Scientist: The target is a DUF59-containing protein from Aquificota, possibly just one domain of it: MGKLISEVEILKLLKEVYDPEIPLDIVNLGLVRRIIIDDGKIEIVLTLTTPNCPLEDLITRSIINKLSKRLDGMTEVSIRFDFSKPWNTKMISEEGKEKLRSLGWKV

The starting nanobody, numbered sequentially along its chain, is: QLQLVESGGGLVQAGGSMRLSCAASGTSYIIDMGWHRQAPGKQRELVAKISSGGIILDDSVKGRFTISRDNTKNTVYLQMNSLKVEDTAVYYCAALAFNGGFHFYWGQGTQVTVSS

Backbone model:
Amino acid sequence: MGKLISEVEILKLLKEVYDPEIPLDIVNLGLVRRIIIDDGKIEIVLTLTTPNCPLEDLITRSIINKLSKRLDGMTEVSIRFDFSKPWNTKMISEEGKEKLRSLGWKV
Amino acid sequence: QLQLVESGGGLVQAGGSMRLSCAASGTSYIIDMGWHRQAPGKQRELVAKISSGGIILDDSVKGRFTISRDNTKNTVYLQMNSLKVEDTAVYYCAALAFNGGFHFYWGQGTQVTVSS
């Protein structure tokens, strides 16, 4: 019997999804605004470092590829991009900064 | 919103054929439709997808499965030939749609069982 996926498990899967330009996953990069699980549906609200329609499609498809493997008991995943609060480097997690520093980035 | 209903599953002997259908209803613009499957004890995986940009088939089913779409009925079909026991799984129709955001839907699934 499969368990229904939790927010924590969704975040772990999202850590496997990388920004195509910055060598960091979208969770540590601070791109995940909200995860809502309700009535068999998952809503993921994201931002980007800069609004970019082709990147929205790319990231969406990457997320769906990861999530589709573990969505027992769910019927829908919706992904929405919200740019009302611009991204800035302070949104990078401490783990994310350490990863970038190990790759030679100055953060 | 979009609702997907699969049909056509069941029991078939190895080497046989089966055709799955999936009807989509709702008002969302459909970007692509396809089929995923989940075998016992395994993760769900993409089998076939069809969009205006073409068809994607998993390597394990190339030459045996064909996906097609009737745009006038918003219906997608999976023709499965030369079935193997390894094809036993629950088959889920799935669709990516756009309506103020990206929405990925799938249905309740239909069981396909291939006996030796």
């Amino acid at each position: 019997m499969g368990k229904l996926i939790s927010e924590v498990e969704i975040l772990k899967l999202l850590k496997e999804v990388y920004d195509p330009e910055i060598p960091l996953d979208i969770v540590n990069l601070g791109l995940v605004r909200r995860i809502i699980i309700d009535d068999g549906k998952i809503e993921i609200v994201l931002t980007l470092t800069t609004p970019n329609c082709p990147l929205e499609d790319l990231i969406t498809r990457s997320i769906i590829n990861k999530l589709s493997k573990r969505l027992d008991g769910m019927t829908e995943v919706s992904i929405r991009f919200d740019f009302s609060k611009p991204w800035n480097t302070k949104m990078i997690s401490e783990e994310g900064k350490e990863k970038l520093r190990s790759l030679g980035w100055k953060v | 919103q979009l609702q997907l209903v699969e049909s056509g599953g069941g029991l078939v002997q190895a080497g046989g054929s089966m055709r799955l259908s999936c009807a989509a209803s709702g008002t969302s613009y459909i970007i692509d439709m396809g089929w995923h499957r989940q075998a016992p004890g395994k993760q769900r995986e993409l089998v076939a997808k069809i969009s205006s940009g073409g068809i994607i088939l998993d390597d394990s089913v190339k030459g045996r499965f064909t996906i097609s779409r009737d745009n006038t009925k918003n219906t997608v079909y999976l023709q499965m030939n030369s079935l193997k026991v390894e094809d036993t799984a629950v088959y889920y129709c799935a669709a990516l749609a756009f309506n103020g955001g990206f929405h990925f839907y799938w249905g309740q699934g239909t069981q396909v069982t291939v006996s030796s």

Colleague: Every structure and binding outcome here is computed, not measured.

Scientist: The first step is F104L. In the binder's CDR3, Phe104 rests against target Ile64 and shares a backbone hydrogen bond with target Val77. Is binding lost?

Colleague: Yes, predicted binding declines, so Phe104 stays. No reliable pose emerges; leucine may be too small to replace the ring.

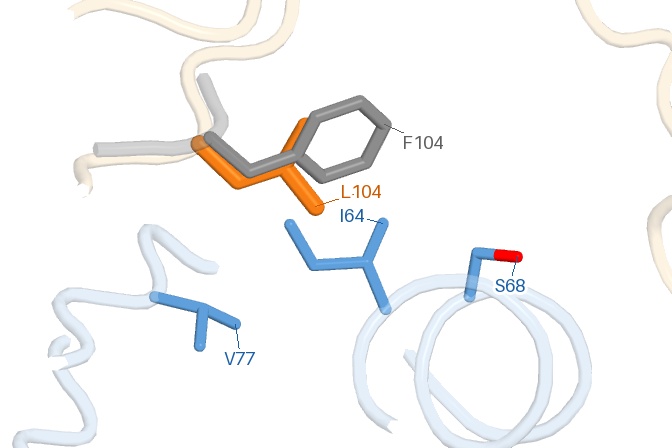
F104L beside target Ile64, Ser68 and Val77, with the old side chain gray, the new one orange and the target's residues blue. The close-ups each come from a single predicted structure, whose polar contacts are dashed; the description keeps to bonds found in a majority of the models.

Scientist: Next come F102Y and F104Y. Binder Phe102, also in CDR3, touches target Thr60 and pairs backbones with target Ile79. Is this predicted to improve on the working design?

Colleague: No, it's a step backward, with no dependable pose. Each ring gains a hydroxyl, and this pair alone can't show which is responsible.

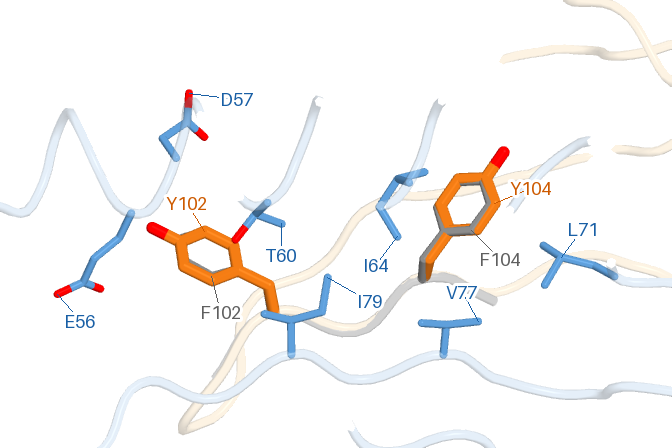
F102Y and F104Y near target Thr60, Ile64, Val77 and Ile79.

Scientist: Could F102Y alone, beside target Thr60, weaken the interaction?

Colleague: Unlikely; it should strengthen it greatly, and it joins the working design. Tyr102 keeps the old contacts and adds target Glu56 and Phe81. A ring with a polar tip probably suits this partly acidic, partly hydrophobic patch. That points to F104Y as the previous step's problem.

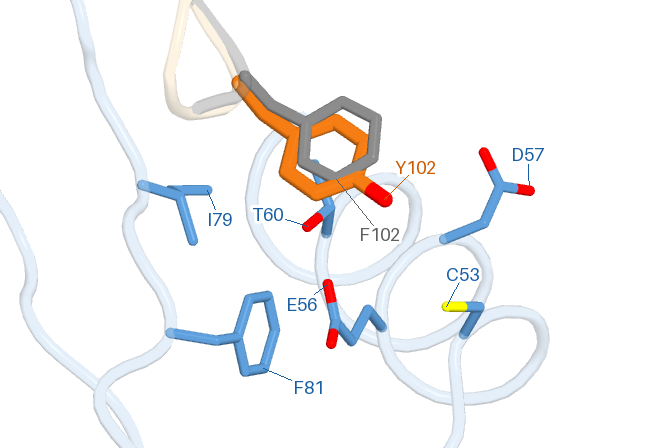
F102Y among target Glu56, Asp57, Thr60, Ile79 and Phe81.

Scientist: Would Y102L, removing that ring from target Glu56, Thr60 and Phe81, disrupt binding?

Colleague: Yes, predicted binding suffers badly. The binder can't be placed with confidence, but leucine plausibly lacks the reach to span that patch.

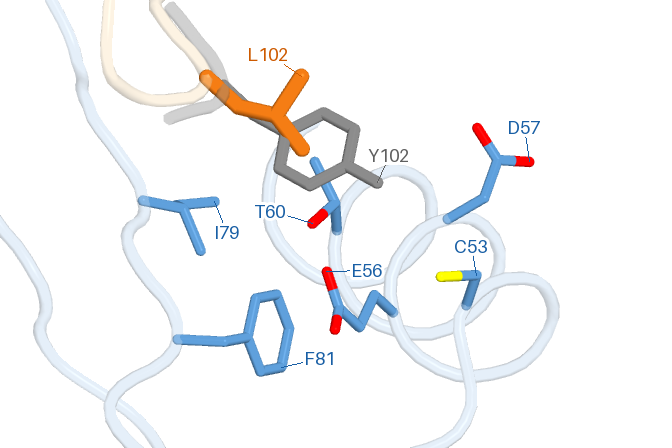
Y102L laid onto the earlier pose, near target Glu56, Thr60 and Phe81.

Scientist: In CDR1, binder Asp32 forms a salt bridge with target Arg61, while CDR3's Tyr105 leans on target Glu76. Is binding lost with D32N and Y105P?

Colleague: Yes, it falls sharply in the prediction, leaving no trustworthy pose. Asparagine drops the charge and proline may distort CDR3's backbone; either could be responsible.

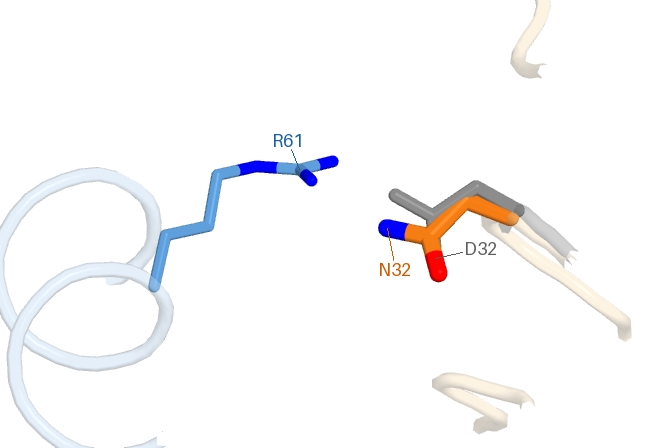
D32N laid onto the earlier pose, beside target Arg61.

Scientist: D32W replaces that same salt-bridging residue, and F104M replaces the ring now touching target Ile64 and Leu71. Is the pair predicted to be an improvement?

Colleague: No, a large step backward, and the pose is uncertain. Lost charge, added bulk or a flexible chain replacing a rigid ring could each contribute.

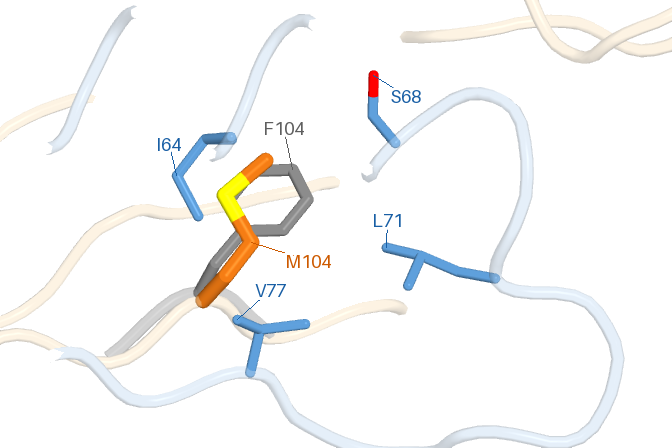
F104M laid onto the earlier pose, near target Ile64 and Leu71.

Scientist: Could F104A, trimming that ring beside target Ile64 and Leu71, weaken the interaction?

Colleague: Yes, it likely weakens it greatly. Ala104 keeps target Ile64 and the backbone bond but loses Leu71. Binder Trp106 gives up target Leu71, Thr75 and Glu76 for Ser68, and binder His103 gains a hydrogen bond to target Ser78. The ring seems to support neighboring packing as well as its own.

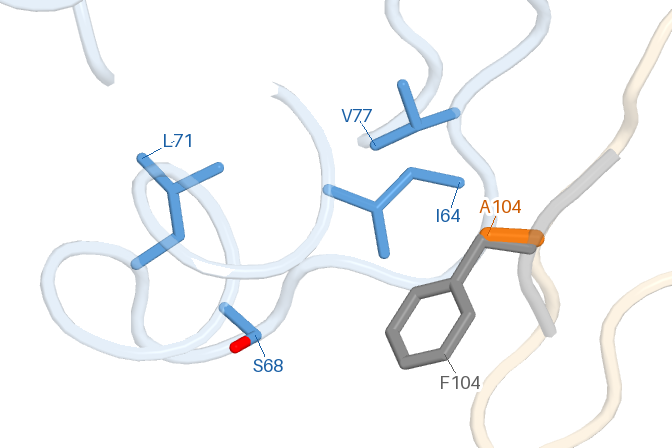
F104A beside target Ile64, Ser68, Leu71 and Val77.

Scientist: Would Y102E, where tyrosine meets target Glu56, Thr60 and Phe81, disrupt binding?

Colleague: Yes, modelled binding is severely disrupted, with no settled pose. Glutamate sacrifices the ring and is probably repelled by target Glu56 and Asp57.

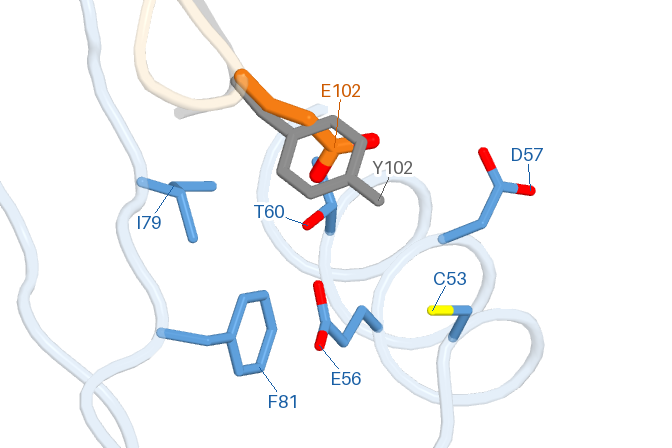
Y102E laid onto the earlier pose, near target Glu56, Asp57 and Phe81.

Scientist: CDR3's Gly101 only grazes target Ile79, while binder Phe104 covers target Ile64 and Leu71. Is binding lost with G101Y and F104G?

Colleague: Yes, predicted binding drops steeply. Tyr101 reaches target Arg80, but Gly104 retains only its backbone bond. Among other shifts, binder Tyr102 loses target Glu56 and Phe81. Given F104A, the missing ring is a likely cause, though this step doesn't isolate it.

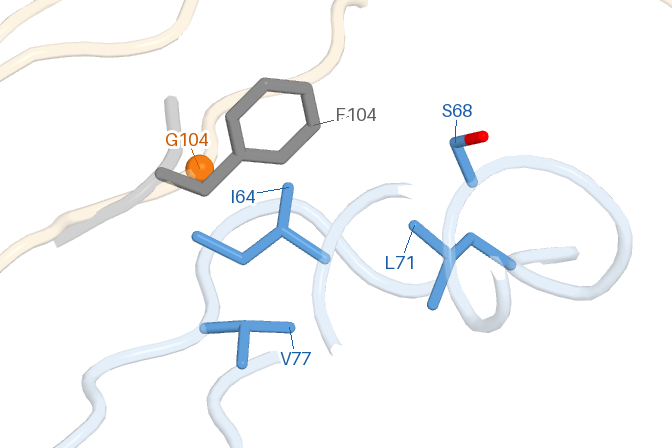
F104G beside target Ile64, Ser68, Leu71 and Val77.

Scientist: In CDR3, Leu96 lies against target Arg61, and His103 hydrogen-bonds to target Glu76 and touches Ser78. Are L96W and H103L predicted to improve the working design?

Colleague: No, they set it far back, without a convincing pose. Tryptophan may crowd the interface, and leucine can't make histidine's side-chain hydrogen bond.

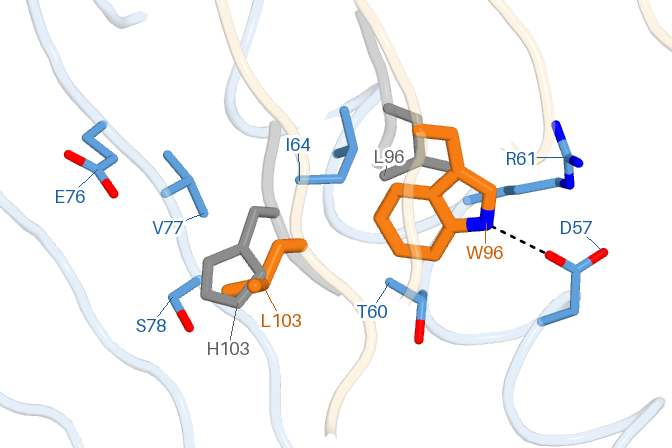
H103L and L96W near target Arg61, Glu76 and Ser78.

Scientist: Could Y102E with F104W, replacing the rings on target Thr60 and Ile64 respectively, weaken the interaction?

Colleague: Yes, it likely weakens it severely, and the pose is unresolved. Y102E is already damaging alone, so this says little about tryptophan.

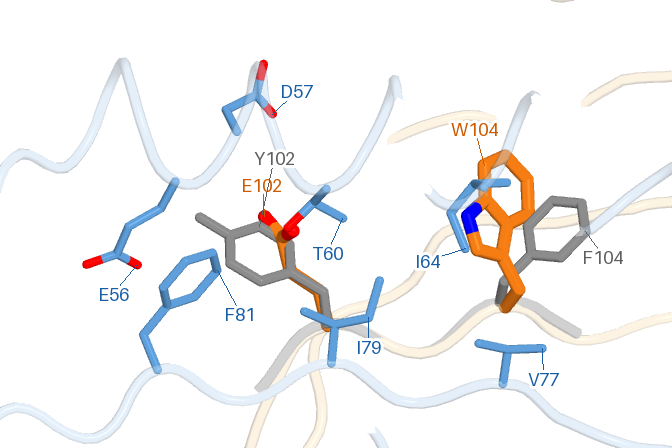
Y102E and F104W laid onto the earlier pose, near target Glu56, Thr60 and Ile64.

Scientist: Neither CDR1's Tyr29 nor CDR3's Phe98 touches the target consistently. Would Y29S with F98L disrupt binding?

Colleague: No, predicted binding is enhanced, and both edits are carried forward. Neither new residue makes a lasting contact, but binder Leu96 now meets target Thr60, and binder Tyr102 touches and hydrogen-bonds to target Asp57. The loops may settle differently, though neither edit can be credited alone.

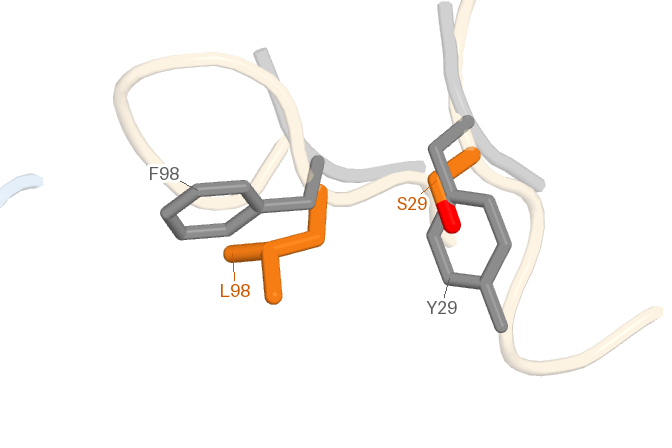
Y29S and F98L, with no target residue close enough to draw.

Scientist: Binder Tyr102 now contacts target Glu56, Asp57, Thr60 and Phe81. Is binding lost with Y102G?

Colleague: Yes, computed binding declines drastically, and no pose is dependable. Glycine removes the whole side chain and may also loosen the loop.

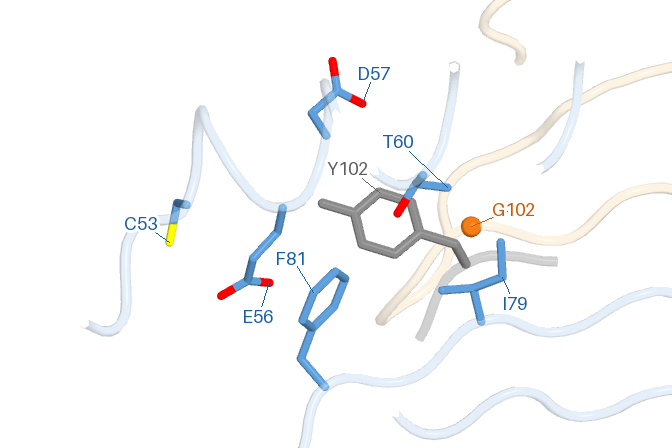
Y102G among target Glu56, Asp57, Thr60 and Phe81.

Scientist: Binder Asp32 still pairs with target Arg61, and binder Phe104 now touches target Ile64, Ser68 and Leu71. Is D32E with F104Y predicted to be an improvement?

Colleague: No, a step backward. Glu32 keeps the salt bridge, but Tyr104 holds only target Ile64 and its backbone bond. Losses elsewhere include binder Arg44's salt bridge to target Asp72 and a hydrogen bond from binder Tyr102 to target Asp57. A hydroxyl probably suits the largely hydrophobic site poorly, although D32E may contribute.

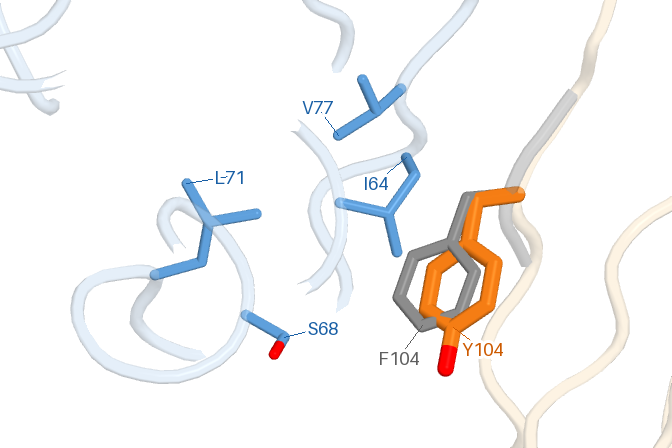
F104Y beside target Ile64, Ser68, Leu71 and Val77.

Scientist: Could Y102R, replacing the tyrosine against target Glu56, Asp57, Thr60 and Phe81, weaken the interaction?

Colleague: Yes, it likely weakens it greatly, even though Arg102 forms salt bridges with both acids. Its position loses contact with target Phe81, while binder Leu96 and Phe104 lose target Thr60 and Leu71 respectively. Complementary charge apparently can't replace the ring's fit.

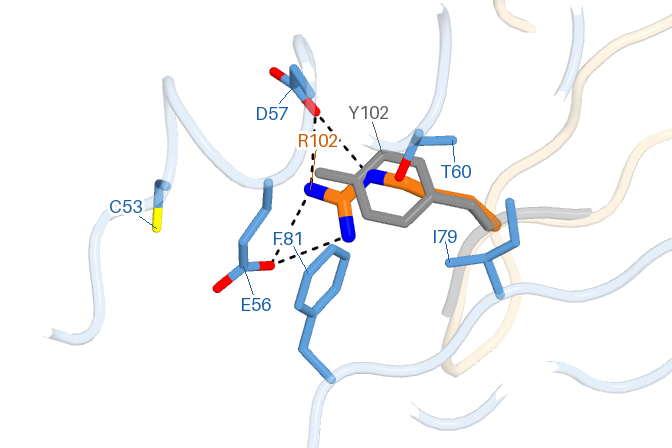
Y102R among target Glu56, Asp57, Thr60 and Phe81.

Scientist: CDR1's Ile31 just brushes target Arg61. Would I31L disrupt binding?

Colleague: No, it enhances predicted binding and enters the working design. Leu31 touches target Arg61 just as lightly, so the contacts don't explain the gain.

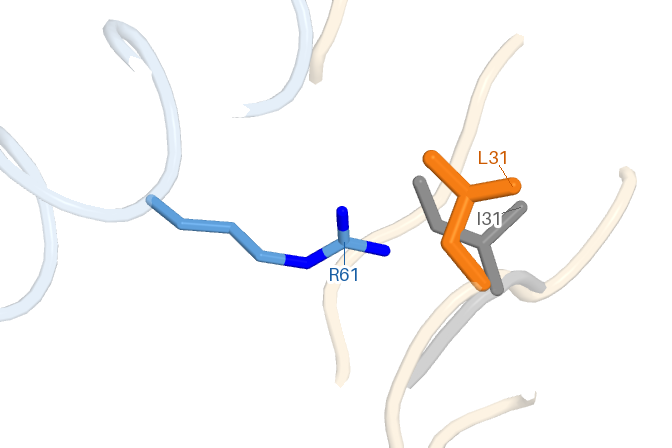
I31L beside target Arg61.

Scientist: Which design is best overall?

Colleague: The one carrying Y29S, I31L, F98L and F102Y. It is predicted to bind far better than the start, with a confidently modelled interface: QLQLVESGGGLVQAGGSMRLSCAASGTSSILDMGWHRQAPGKQRELVAKISSGGIILDDSVKGRFTISRDNTKNTVYLQMNSLKVEDTAVYYCAALALNGGYHFYWGQGTQVTVSS

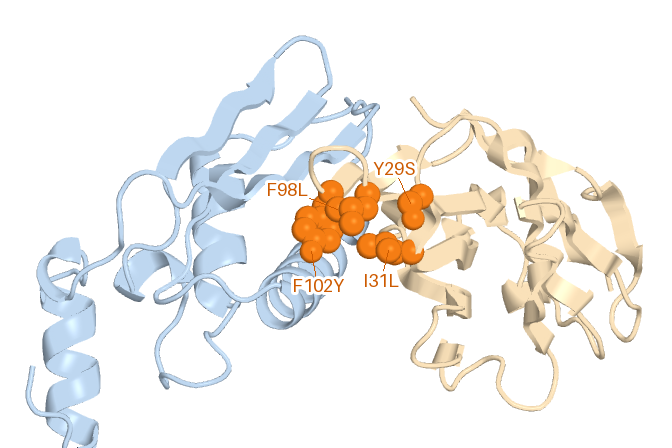
The final complex, with the target pale blue, the binder pale orange and side chains that differ from the start as orange spheres.

Scientist: What does this target want from a binder?

Colleague: The predictions favor a CDR3 that pairs its backbone with the target strand at Val77 and Ile79 and presents two different rings. Binder position 102 does best with tyrosine, which packs against target Thr60 and Phe81 and hydrogen-bonds to Asp57. Binder position 104 does best with phenylalanine, against target Ile64, Ser68 and Leu71.

Around them, binder His103 and Tyr105 meet target Glu76, and framework Trp106 covers target Leu71 and Met74. Binder Asp32 and Arg44 offer opposite charges to target Arg61 and Asp72. None of these supporting residues is edited alone, so their individual importance is less certain.

The predictions also favor binder Leu31, and Ser29 together with Leu98, despite little direct contact. They argue against non-aromatic replacements at 102, even with a complementary charge, and against shrinking Phe104 or giving it a hydroxyl.